Mutating a minibinder against a DUF2813 domain-containing protein

Target, a DUF2813 domain-containing protein from Gammaproteobacteria: MYLERIEVKGFRGINRLSLGLDHTTVLIGENTWGKSSLLRALWCLLGQNAEPYQFGAEDFHRPEDPELAPARHLQLVLTFCEHRPQMCQHSRRLARLCPAWVLHKDKFNRIHYRASAELLEDGTVATLHDFLDGVGKSLPIANAHELVCMLITMNPVFRLRDARTARNGVETLQWGDLSEYRLNELAE

Starting binder: HLEEEVKRLAKEINELIEELEEAIEDLKEELAEDDEDNEGVMAFVEQIEERFEMLKELFEFVKNSDLSNKEKIKTFQNVIARLKVLISIVKQL

Computed backbone of the complex, before any changes:
Amino acid sequence: MYLERIEVKGFRGINRLSLGLDHTTVLIGENTWGKSSLLRALWCLLGQNAEPYQFGAEDFHRPEDPELAPARHLQLVLTFCEHRPQMCQHSRRLARLCPAWVLHKDKFNRIHYRASAELLEDGTVATLHDFLDGVGKSLPIANAHELVCMLITMNPVFRLRDARTARNGVETLQWGDLSEYRLNELAE
Amino acid sequence: HLEEEVKRLAKEINELIEELEEAIEDLKEELAEDDEDNEGVMAFVEQIEERFEMLKELFEFVKNSDLSNKEKIKTFQNVIARLKVLISIVKQL
């Protein structure tokens, strides 16, 4: 499986963004484009811990216009795609492991993982992790926590920290290939 | 004492490495005897093995590093959590 898409709503510097990704996607640009918030979202969900991320009040989008209220809802959706069409349908073992696979019209199965939060009136943050069907409705998944841990472990996000590349101020995120980044992460 | 905790976590990591190696071997034997087409499962097992090799290399690098004991503890706890997830995945397949 690989990370195909990230959708962001109400998170830090991003009001709304939908971005398609591939194995070689590199984010280049100044942080004023919401790039740091996008990298933060990927880091929070896939890189920081082996457990589902818990949102804090600082994660909610704050409009630049002071007359506009801060967001009280945020949502991140990660879409994972299988490498070849219908692999889940040809294996009972894979189908049993992950009940969140959704078959699309292009014959590829996808997992739609949603991490969301509400900023409650008492100032506490309620975090939710769930899985969506092909039309964006929550699936009844009994083992959702274990499934999120699996996605994090199989799709880790690491920061490239080679001293030569770090001097250029460019960060690279990579999915599904740990061998290139593991030593650079420890050096910091 | 932090130094004792580092040694305890390293021992747990070595035990989990042995457990995962055995679980992968058992799964591969089971898949070889199965009548089903296991191409998709074998491709996923290869991804699991890639993640496992990375965790072993991360462990050895940190173990032999001059990082503080506090930093070693944090990294080792993360390695343990990820190894436990991989073991759980392999046993569910």

All structures and binding effects described here are computer predictions, not measurements.

What does L93I do at the binder's C-terminus? Result: The mutation is predicted to be neutral, and the starting design remains the current lead. Like leucine, isoleucine rests against target R93 and L97 and keeps a backbone hydrogen bond to R93, though the one to target R96 is lost. Either branched hydrophobic side chain seems to suit this spot.

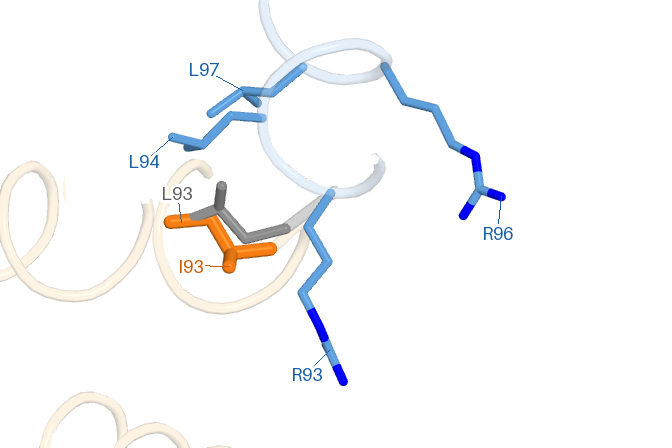
L93I beside target R93, L94, R96 and L97, with the old side chain gray, the new one orange and target residues blue. Here and below, any dashes link polar atoms that lie close in one sampled model; the text counts only contacts that most of the models share.

How does L31E, in binder helix 1, fare? Result: It ranks about level with the current lead, which stays. Leucine's nonpolar contact with target R93 becomes a salt bridge, but the pose shifts and binder E30 and D34 lose their own bridges to that arginine. The new charge pair may simply substitute for the old ones.

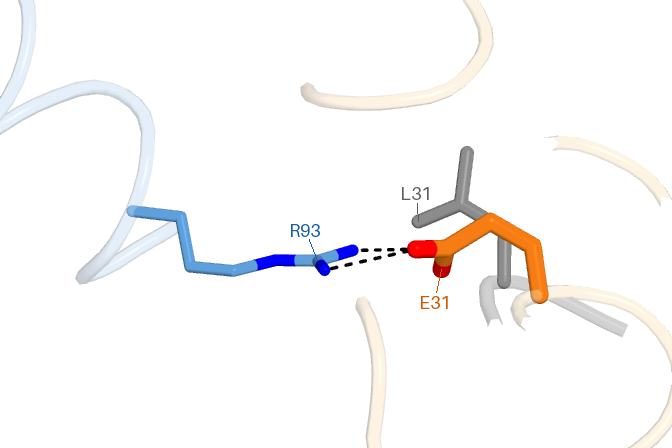
L31E with target R93.

What happens with R51Y+L86V, in binder helices 2 and 3? Result: This mutant is expected to be a much weaker binder and is dropped. In the current lead, R51 hydrogen-bonds to the backbone of target M154 and lies against M154 and P156, while L86 touches target T153. The mutant cannot be placed reliably on the target. A rigid ring may fit poorly, or valine may be too short, but the effects cannot be separated.

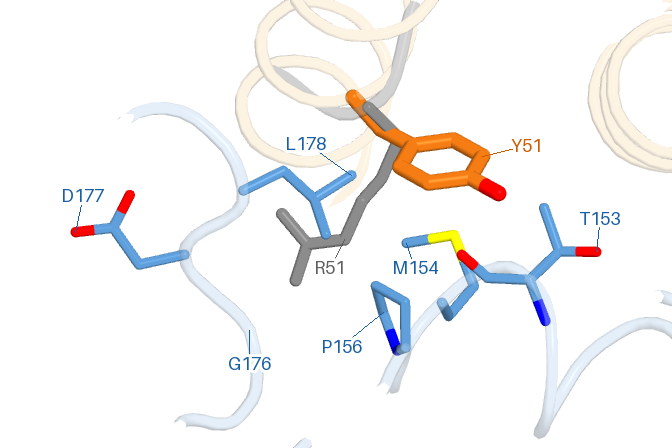
R51Y overlaid on the earlier pose, near target T153, M154, P156 and L178.

What is the effect of V41M+F44L in binder helix 2? Result: The pair is predicted to be deleterious and is not kept. Methionine retains valine's contacts with target R93 and L94. However, F44 spans target M1, L94, L97 and M154, whereas leucine reaches only L94. Poorer filling of this hydrophobic patch is a plausible cause, although V41M could contribute and several nearby contacts also disappear.

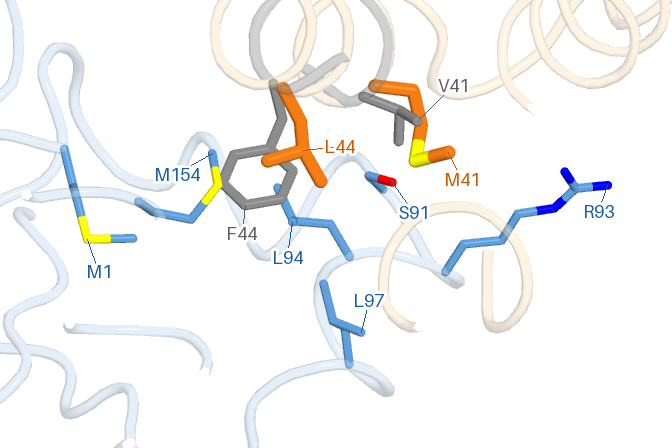
V41M+F44L with target M1, R93, L94, L97 and M154.

How does E30Q+Q47D, in binder helices 1 and 2, compare? Result: No real change in binding is predicted, so the current lead stands. Uncharged Q30 gives up the salt bridge and only grazes target R93. At binder position 47, a hydrogen bond to target H83 is exchanged for one to the backbone of target M1. Either both mutations matter little or their effects cancel.

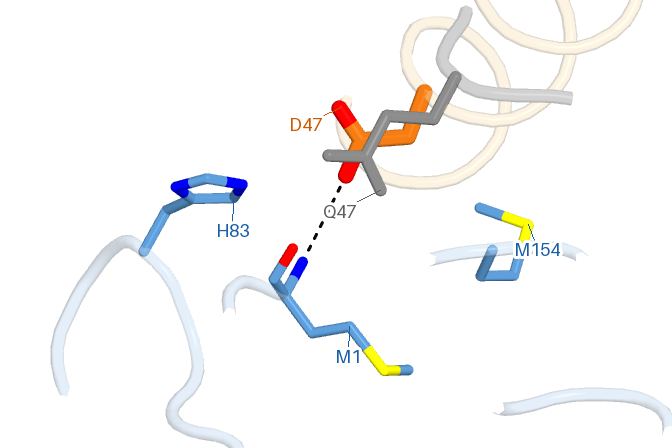
Q47D with target M1, H83 and M154.

What follows from G40Y in binder helix 2? Result: The mutant is expected to be a stronger binder and becomes the current lead. Glycine, having no side chain, hardly reaches target M87 and L94, while tyrosine lies against target R84, M87 and H90. The ring probably covers unused surface, and replacing glycine may also steady the helix. Elsewhere, binder R82 gains hydrogen bonds to the backbone of target L46 and I152, though these also appear in the neutral L93I mutant.

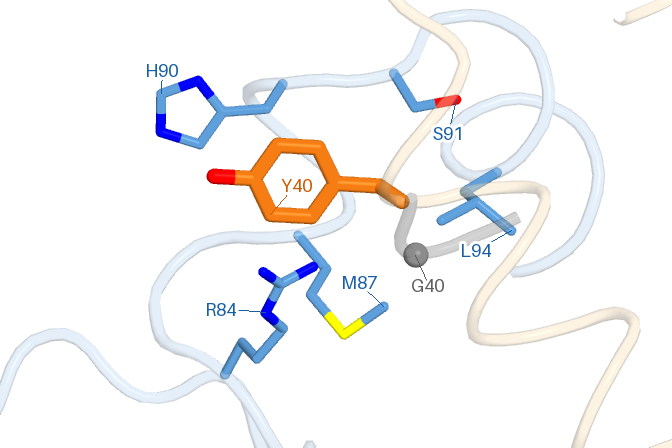
G40Y with target R84, M87, H90 and L94.

What does V41Y+L93E, in binder helix 2 and at the C-terminus, do on this background? Result: It ranks far worse and is discarded. In the current lead, V41 and L93 both lean on target R93, and L93 also touches target L97. No trustworthy arrangement emerges for the mutant. Tyrosine could crowd the site, or glutamate could place a charge against nonpolar L97; neither is tested alone.

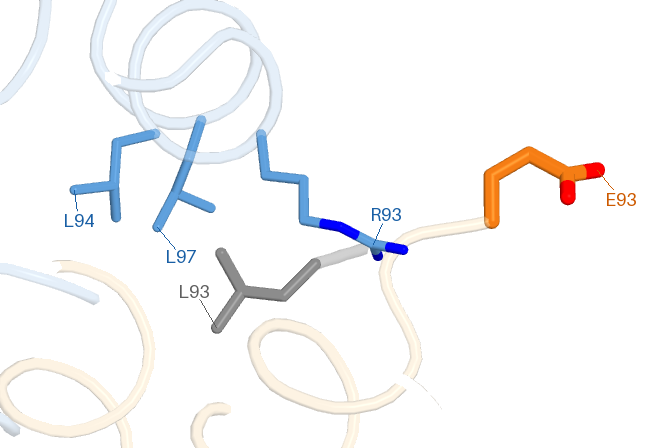
L93E overlaid on the earlier pose, near target R93, L94 and L97.

How does E36D, in the loop after binder helix 1, affect the design? Result: Its predicted effect is neutral, and it is not carried forward. Neither acid makes a lasting contact with the target, so shortening the side chain while keeping its charge presumably leaves the interface undisturbed.

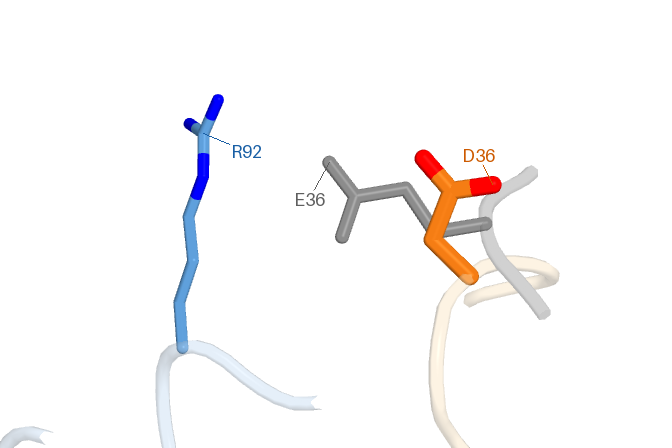
E36D with target R92.

What about R82Y in binder helix 3? Result: Weaker binding is predicted, and the current lead keeps its arginine. R82 hydrogen-bonds to the backbone of target L46 and I152. Tyrosine instead bonds to the backbone of target Q48 and touches A50, I152, T153, P156 and F158, while binder E50 ends up near the like charge of target D177. Broader contact apparently fails to replace arginine's ability to donate hydrogen bonds to separate backbone carbonyls.

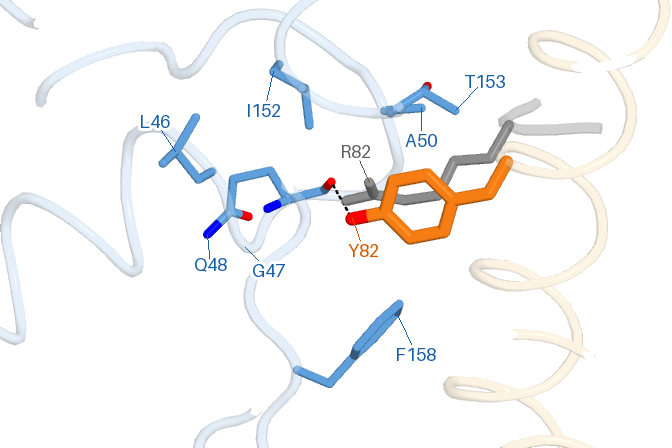
R82Y with target L46, Q48, A50, I152, T153 and F158.

Where does E3K, near the start of binder helix 1, rank? Result: About the same as the current lead, which is retained. Neither residue has a steady partner on the target, which probably explains why reversing the charge matters so little.

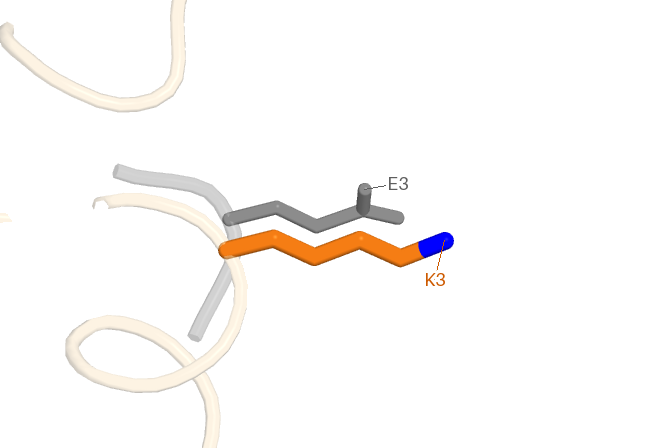
E3K, with no target residue close enough to be drawn.

What comes of E39K+R82E, in binder helices 2 and 3? Result: The combination is predicted to be strongly deleterious and is set aside. In the current lead, E39 forms a salt bridge with target R84, and R82 bonds to the target backbone. The mutant's placement is too uncertain to read contacts from. Lysine would be expected to repel R84, and glutamate cannot donate arginine's hydrogen bonds, so either or both could be responsible.

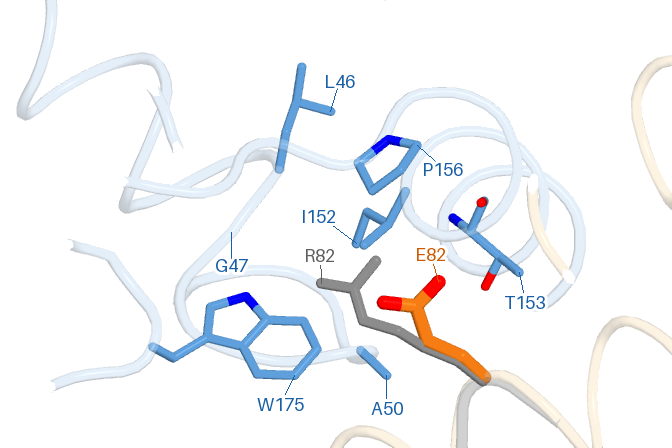
R82E overlaid on the earlier pose, near target L46, G47, I152 and T153.

How does R51N behave in binder helix 2? Result: The mutant is expected to bind about as well, and the current lead is unchanged. Asparagine preserves the hydrogen bond to the backbone of target M154 and the contacts with M154 and P156. This position therefore seems to need neither a positive charge nor a long side chain. Tyrosine may be too bulky, but its earlier pairing with L86V leaves that open.

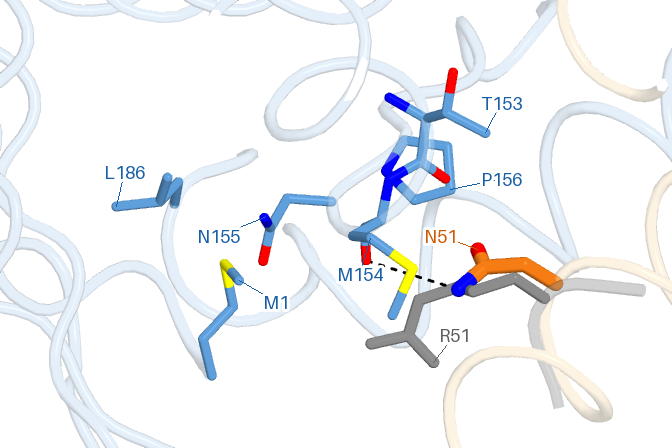
R51N with target M1, T153, M154 and P156.

What is the outcome of R82D in binder helix 3? Result: It ranks worse and is not adopted. Aspartate trades the backbone bonds to target L46 and I152 for hydrogen bonds to target N49 and T153. The pose shifts, and binder R51 loses its hold on target M154. As with tyrosine, new contacts do not compensate, suggesting that arginine's reach and hydrogen-bond donors suit this site.

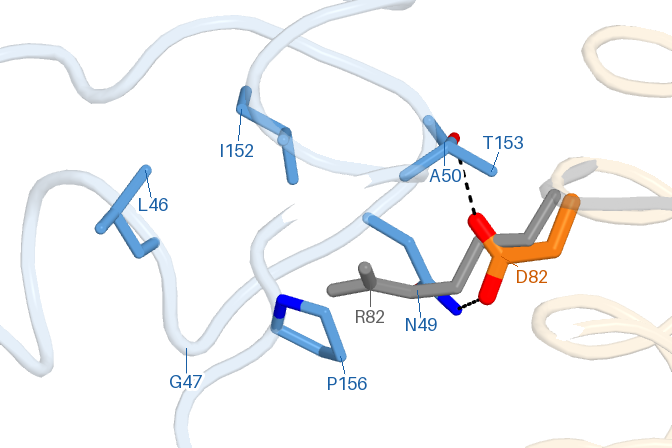
R82D with target L46, N49, I152 and T153.

What does E57Q+E71K, in binder helices 2 and 3, produce? Result: The pair is predicted to be neutral, so both glutamates stay. Neither has a persistent target contact in the current lead. Q57 only brushes target W175 and K71 only brushes target E171, likely too lightly to matter despite the opposite charges of the latter pair.

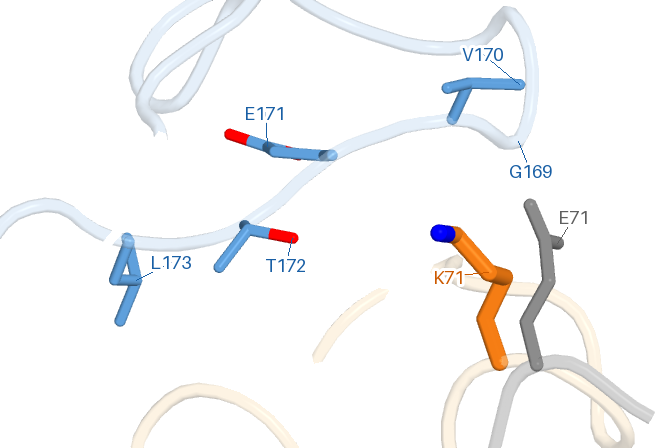
E71K with target V170, E171 and T172.

How does E30D in binder helix 1 turn out? Result: Predicted binding is essentially unchanged, and the current lead holds. The shorter aspartate still forms a salt bridge with target R93. Together with the neutral mutant containing E30Q, this suggests an undemanding position.

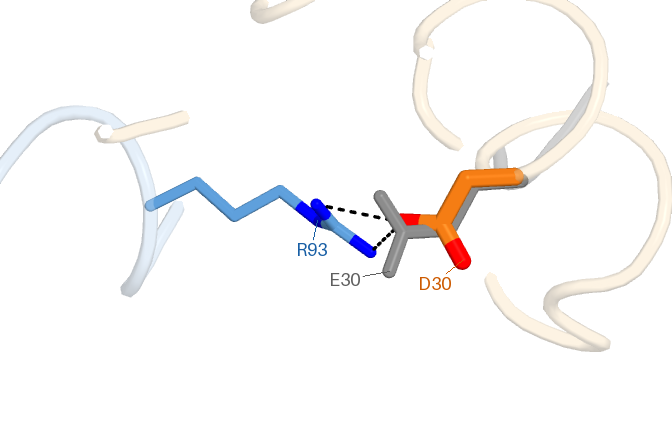
E30D with target R93.

What happens with Q47E+L67Y, in binder helix 2 and the loop after it? Result: The pair is predicted to be beneficial, and this mutant becomes the current lead. E47 keeps the hydrogen bond to the backbone of target M1 but loses the one to H83. L67 has no regular target contact, whereas Y67 rests against target R161 and hydrogen-bonds to its backbone. This added foothold is a plausible source of the gain, but neither mutation is tested alone.

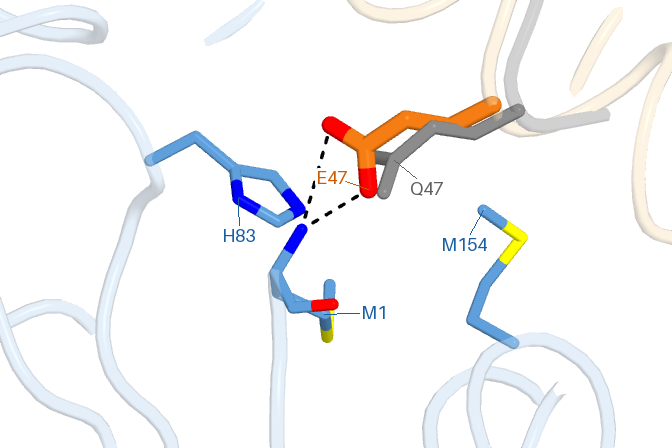
Q47E with target M1, H83 and M154.

The best design overall carries G40Y+Q47E+L67Y. It ranks far better than the starting design, and its interface is predicted with confidence.

Final binder: HLEEEVKRLAKEINELIEELEEAIEDLKEELAEDDEDNEYVMAFVEEIEERFEMLKELFEFVKNSDYSNKEKIKTFQNVIARLKVLISIVKQL

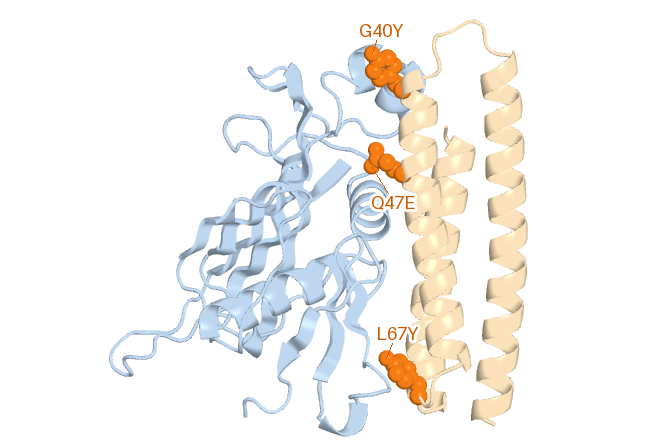
The final complex, with the target pale blue, the binder pale orange and the side chains that differ from the start as orange spheres.

The predictions favor a hydrophobic center in which binder F44, I48, V85, L86 and I89 cover target L94, L97, C149, M150, T153 and M154, with a large ring at 44 the safest choice. Binder V41 and L93 flank target R93, and mutants with methionine at 41 or isoleucine at 93 keep that contact. Farther along, binder M54, L55 and L58 meet target F158, and F61 meets L160, though these positions are untested. At the edges, tyrosine is favored at binder position 40, against target M87 and H90, as is Y67 by target R161 when combined with E47.

Among polar binder residues, the predictions favor arginine at 82 to reach the backbone of target L46 and I152, arginine or asparagine at 51 for the backbone of M154, and probably an acid at 39 facing R84. Binder positions 3, 30, 31, 36 and 57 appear tolerant, while E71, replaceable earlier, forms a salt bridge with target R161 in the final model. The changes to avoid are tyrosine or aspartate at 82 and the pairs V41M+F44L, R51Y+L86V, V41Y+L93E and E39K+R82E, all predicted to weaken binding.